User: My target is a nucleotidyltransferase domain-containing protein from Acidaminococcaceae, and my binder is a nanobody.

Target: MCKMIHFKDGKYVADIKYKYIQNIVKQAEQCKHINRIMLFGSSLEERCTDKSDIDIAVFGDKTREKYLVSKEFKDFHHRVFRYDMDQEYDILYFVDGKKYEGMIMQNIYNGLEIYRRAGA

Starting nanobody: EVQLVESGGGLVQPGGSLTLSCAASGFTFSSFAMAWYRQAPGKKRELVAGILSDGTTSYMDSVKGRFTISRDNAKNSVYLQMNSLRAEDTAVYYCATSGPFLFGGAIRLKFDLWGQGTLVTVSS

Folding the sequences together gives this model.
Amino acid sequence: MCKMIHFKDGKYVADIKYKYIQNIVKQAEQCKHINRIMLFGSSLEERCTDKSDIDIAVFGDKTREKYLVSKEFKDFHHRVFRYDMDQEYDILYFVDGKKYEGMIMQNIYNGLEIYRRAGA
Amino acid sequence: EVQLVESGGGLVQPGGSLTLSCAASGFTFSSFAMAWYRQAPGKKRELVAGILSDGTTSYMDSVKGRFTISRDNAKNSVYLQMNSLRAEDTAVYYCATSGPFLFGGAIRLKFDLWGQGTLVTVSS
Repeated sequence: MCKMIHFKDGKYVADIKYKYIQNIVKQAEQCKHINRIMLFGSSLEERCTDKSDIDIAVFGDKTREKYLVSKEFKDFHHRVFRYDMDQEYDILYFVDGKKYEGMIMQNIYNGLEIYRRAGA
Repeated sequence: EVQLVESGGGLVQPGGSLTLSCAASGFTFSSFAMAWYRQAPGKKRELVAGILSDGTTSYMDSVKGRFTISRDNAKNSVYLQMNSLRAEDTAVYYCATSGPFLFGGAIRLKFDLWGQGTLVTVSS
């Protein structure tokens, strides 16, 4: 169990994950191919613990195939992880502007937008 | 097949030193983060030290200044130099890697592929 703190727009995040979420936003600002990031899962819930993964969905302008080999996205992942290697993350990738369906996508769309690139 | 094989564990007196080694095979070692975890009986497994592919290191507070993680990409090996050993350092030590970044279209930032461990006992 954790405390919930206000992040933005009347939305709350687990207090124990706040610093990691701020770091994700900081590192996303350095990657021009990331358009927005949605936070979902236990980071939005009181049941969150120190051992909980941070679940994010990254929406970018590359195909999934190009994303996987991109130096810019590898550098993003390294900067996120190096902040504290004891914190674990699941990062999903989607092409921005495409519509996706399914239960996981509903969870993502109902999540919290933590980052949007200016003009995106 | 990914394999991580630890070695260098043993019995040592308090204040002593040991060097643990981990030989890796079956993946592009230079591209992946590596870590040492430890687990004492009845205790939670804990991250001792980590090293990213770019050489960035991280340590748990209780081992800072005493332990040093390093990697040798030419030998596909990661090392843990342990100095000033204490009784509370007694544990099975595991080498781990971040593993493949993809599980069904997700990238996972965690150490999820593990060796079998090497026992370190610090006792008089």

Where do they meet?

Advisor: The site spans target helices carrying Y67, H77 and F81, a loop around M85, and a strand from E88 to Y93. Numbering is sequential along each chain, with no antibody scheme. Every structure and outcome here is predicted, and none is measured.

User: The starting nanobody is the baseline. Its CDR3 residue L102 rests against target L68, and F111 against target F81 and M85. How does L102->Q + F111->L alter recognition?

Advisor: Predicted recognition worsens sharply, and no reliable pose emerges. Both edits probably sacrifice hydrophobic contact, but their effects can't be separated.

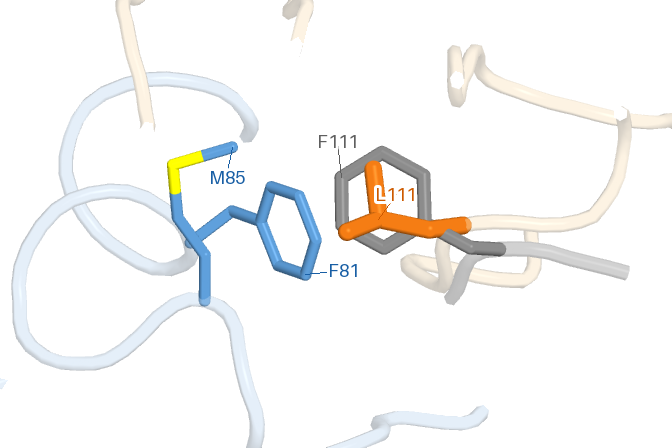
F111->L near target F81 and M85, with the old side chain gray, the new one orange and target residues blue. Only one of the repeated predictions is pictured each time, with dashes for its possible hydrogen bonds; the text counts only contacts that most of the models share.

User: Binder I107 touches target Y67, L68 and H77, and its backbone hydrogen-bonds to I91. Is I107->W bad news for binding?

Advisor: Yes, very bad news in the prediction. The binder's placement becomes uncertain, perhaps because tryptophan is too bulky to fit between helix and strand.

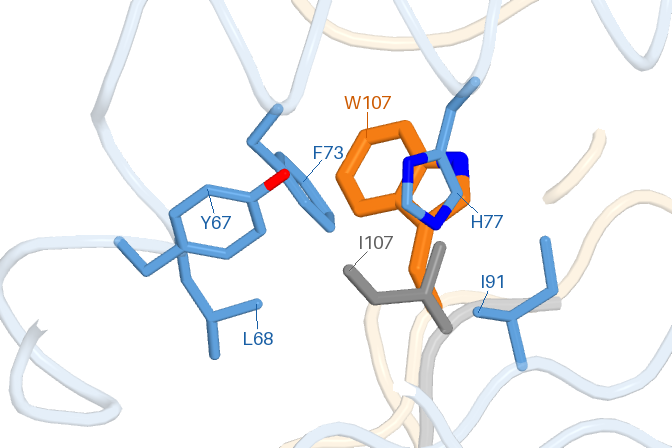
I107->W among target Y67, L68, H77 and I91.

User: In CDR2, L52 contacts target R82 and M85. Binder L109 nestles among target H77, V80, F81, Y89 and I91, pairing backbones with Y89. Does L52->D + L109->V bind better or worse than the baseline?

Advisor: Far worse; predicted binding drops, with no dependable pose. Aspartate may bury a charge, while valine may underfill a hydrophobic pocket.

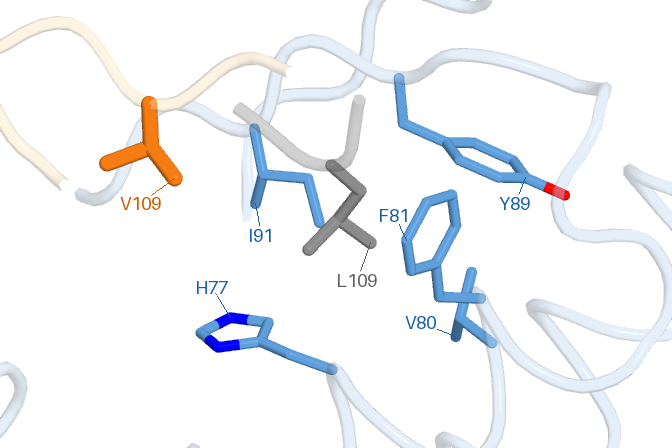
L109->V, overlaid on the earlier pose, among target H77, V80, F81, Y89 and I91.

User: Binder G50 grazes target M85, and binder R108 forms salt bridges with target D53 and D90. Does G50->L + R108->N improve recognition?

Advisor: No, modelled recognition worsens greatly. The new contacts are uncertain, but leucine could crowd the interface, and neutral asparagine cannot keep those salt bridges.

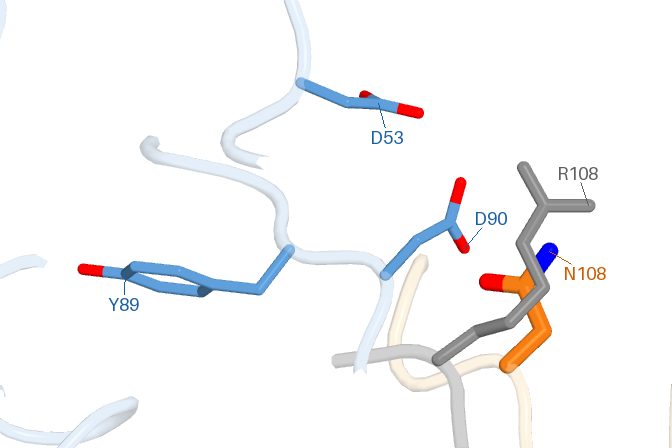
R108->N, overlaid on the earlier pose, near target D53, Y89 and D90.

User: Binder I107 and L109 both contact target H77 and I91. How does I107->L + L109->V alter recognition?

Advisor: It is predicted to worsen, leaving no trustworthy pose. Both side chains stay hydrophobic, which suggests that shape matters too.

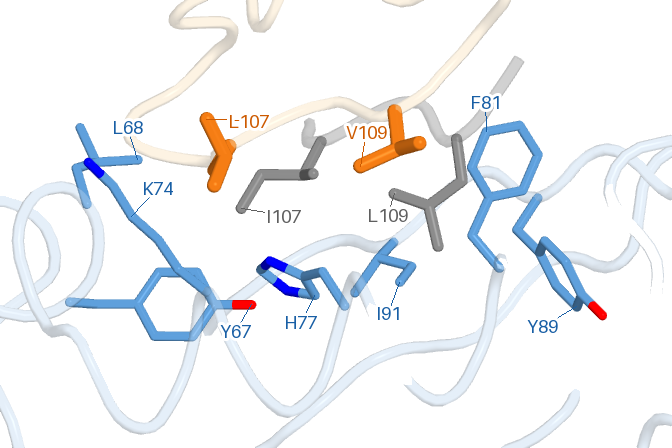
I107->L + L109->V, overlaid on the earlier pose, near target Y67, H77, F81 and I91.

User: Binder S53 brushes target H78, while binder I107 leans on target Y67, L68 and H77. Is S53->H + I107->N bad news?

Advisor: Yes, expected binding falls steeply, and the pose is unresolved. Polar asparagine probably suits that hydrophobic patch poorly, though histidine may contribute.

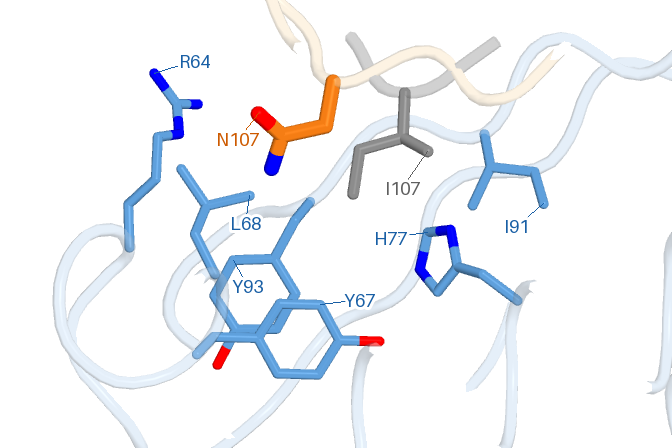
I107->N near target Y67, L68, H77 and I91.

User: I'm considering ordering I107->L + L109->W, again changing the binder residues against target H77 and I91. Does it bind better or worse?

Advisor: Worse; computed binding drops, without a convincing pose. Tryptophan may overfill the pocket, although this round shares I107->L with an earlier loss.

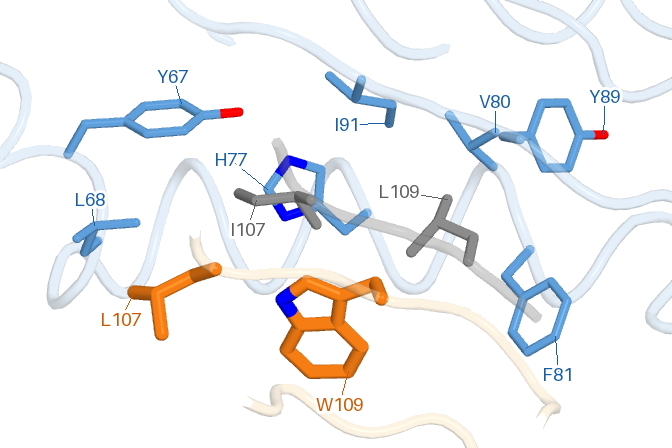
I107->L + L109->W, overlaid on the earlier pose, near target Y67, H77, F81 and Y89.

User: Binder G104 has no consistent target contact, and I107 sits against target Y67, L68 and H77. Does G104->P + I107->V improve recognition?

Advisor: Yes, predicted recognition improves, and both edits enter the baseline. P104 meets target R64. V107 loses target L68 but keeps Y67, H77 and the I91 backbone bond, while binder G105 gains a backbone hydrogen bond to target Y93. A stiffer loop, a smaller side chain or both may help CDR3 lie along the strand.

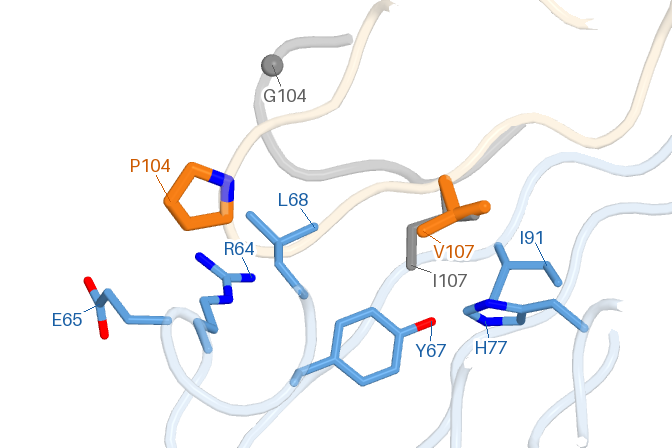
G104->P + I107->V near target R64, Y67, H77 and I91.

User: Binder S53 now hydrogen-bonds to target H78, and binder L109 still occupies the pocket by target F81 and Y89. How does S53->T + L109->K alter recognition?

Advisor: Modelled recognition becomes much worse, with no clear placement. The cost of burying lysine's charge is a likely cause, though threonine isn't tested alone.

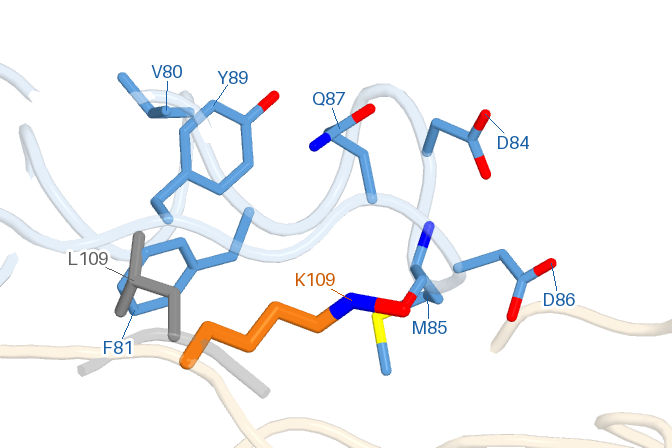
L109->K near target V80, F81, M85 and Y89.

User: Next to that pocket leucine, binder K110 lies against target E88. Is L109->V + K110->S bad news?

Advisor: Yes, predicted binding suffers badly. The pose is doubtful, but shortening both side chains plausibly loosens their fit against the pocket and strand.

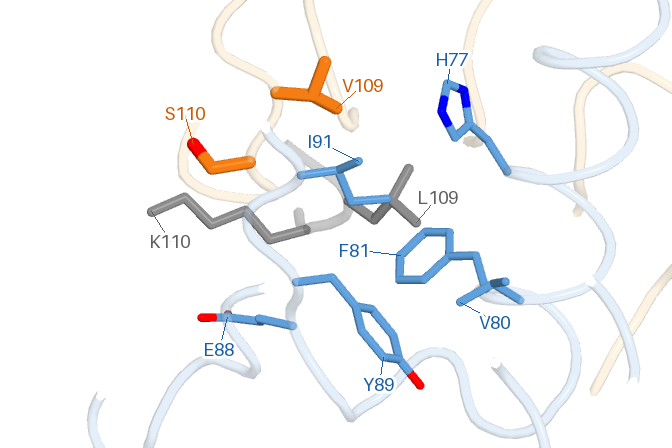
L109->V + K110->S, overlaid on the earlier pose, near target F81, E88, Y89 and I91.

User: Binder G105 pairs backbones with target Y93, and binder R108 now only skims target Y89 and D90. Would G105->L + R108->I bind better or worse?

Advisor: Far worse, by prediction, and the binder can't be placed reliably. R108's faint contacts don't explain so large a drop, though losing its charge near target D90 might matter.

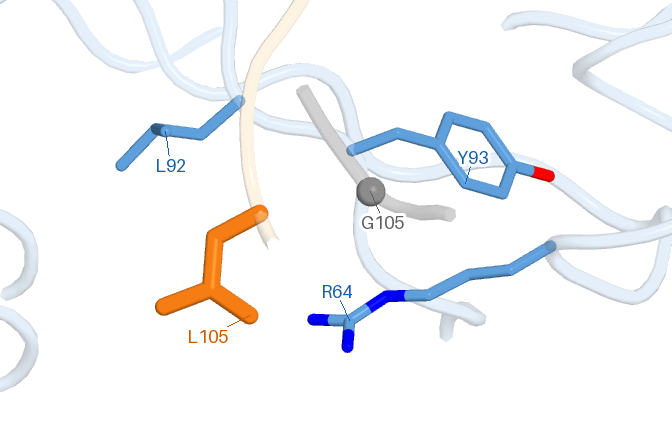
G105->L near target R64, L92 and Y93.

User: Binder S98 makes no steady contact, while G105 has that bond to target Y93. Does S98->T + G105->N improve recognition?

Advisor: Yes, computed recognition improves, and the baseline takes both edits. T98 reaches target F81, and N105 keeps the backbone bond while touching target R64. Binder F111 loses target M85. The added packing probably outweighs that loss, but neither edit can be credited alone.

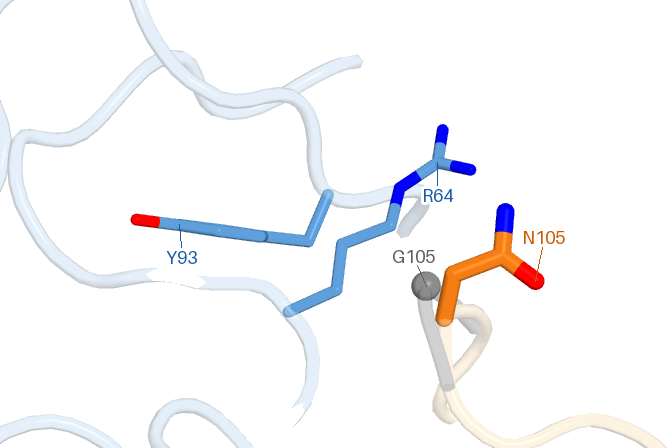
G105->N beside target R64 and Y93.

User: Binder A106 only just reaches target I91 and L92. How does A106->R alter recognition?

Advisor: Predicted recognition improves, so R106 joins the baseline. It forms a salt bridge with target D90 and lies against L92. Arginine seems to suit this strand, offering a long stem to the leucine and a positive tip to the aspartate.

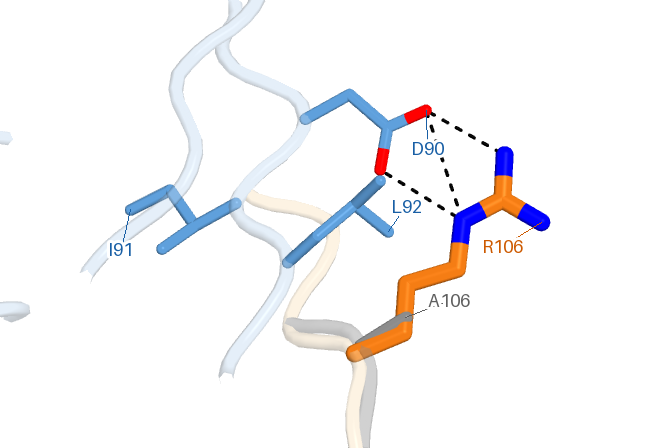
A106->R beside target D90, I91 and L92.

User: Binder S53 hydrogen-bonds to target H78, and binder N105 engages target R64 and Y93. Is S53->I + N105->Q bad news?

Advisor: Yes, expected binding is much worse. Q105 keeps the same contacts, but I53 merely grazes target H78, and binder T56 loses target R82. Binder F101 and P104 gain contact with target L68, and P104 regains target R64. The lost hydrogen bond, which isoleucine's side chain cannot make, may outweigh those gains.

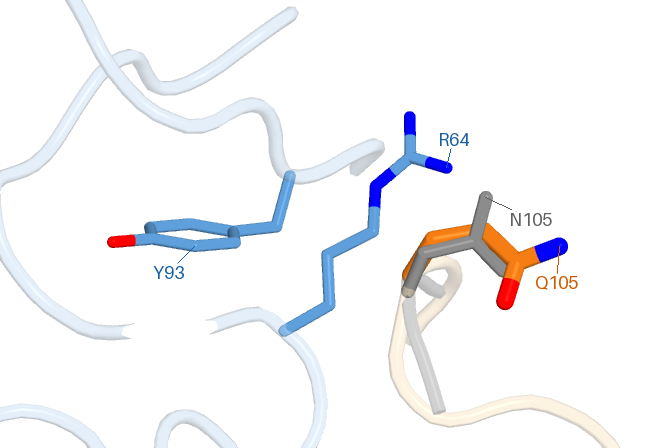
N105->Q beside target R64 and Y93.

User: Binder L52 now contacts target H78, F81, R82 and M85, and binder F111 rests on target F81. Is L52->W + F111->V a better or worse binder to order?

Advisor: Much worse; predicted binding drops and no credible pose remains. Tryptophan may crowd the helix, while valine gives up aromatic packing.

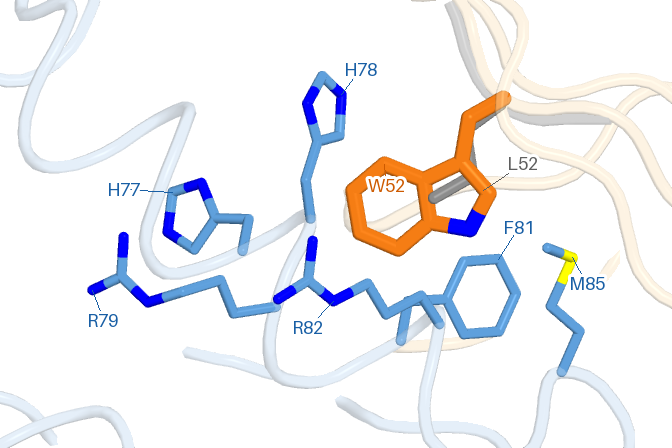
L52->W, overlaid on the earlier pose, near target H78, F81, R82 and M85.

User: Which design comes out best?

Advisor: The one carrying S98->T + G104->P + G105->N + A106->R + I107->V. It is predicted to bind far better than the start, with a confidently modelled interface.

Final nanobody: EVQLVESGGGLVQPGGSLTLSCAASGFTFSSFAMAWYRQAPGKKRELVAGILSDGTTSYMDSVKGRFTISRDNAKNSVYLQMNSLRAEDTAVYYCATTGPFLFPNRVRLKFDLWGQGTLVTVSS

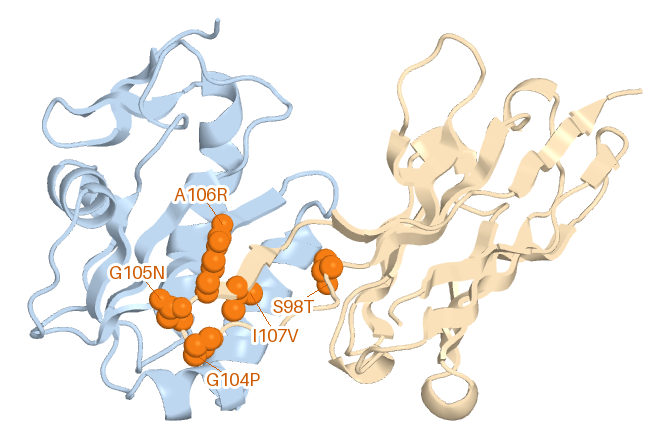
The final complex, with the target pale blue, the binder pale orange and side chains that differ from the start as orange spheres.

User: What does this target want from a binder?

Advisor: The predictions favor a CDR3 running along the target strand, with binder positions 105, 107 and 109 bonding to the backbones of target Y93, I91 and Y89. Arginine at 106, facing target D90, is the only gain isolated to a single edit. Proline at 104 with compact valine at 107, and threonine at 98 with asparagine at 105, are favored as pairs.

They also favor keeping the binder's hydrophobic L52, L109 and F111 around target F81, and its small, polar S53 beside target H78, though this evidence comes from paired edits. They argue against tryptophan at 107 and, less directly, against a polar residue there, a resized or charged residue at 52 or 109, and losing the hydrogen bond at 53.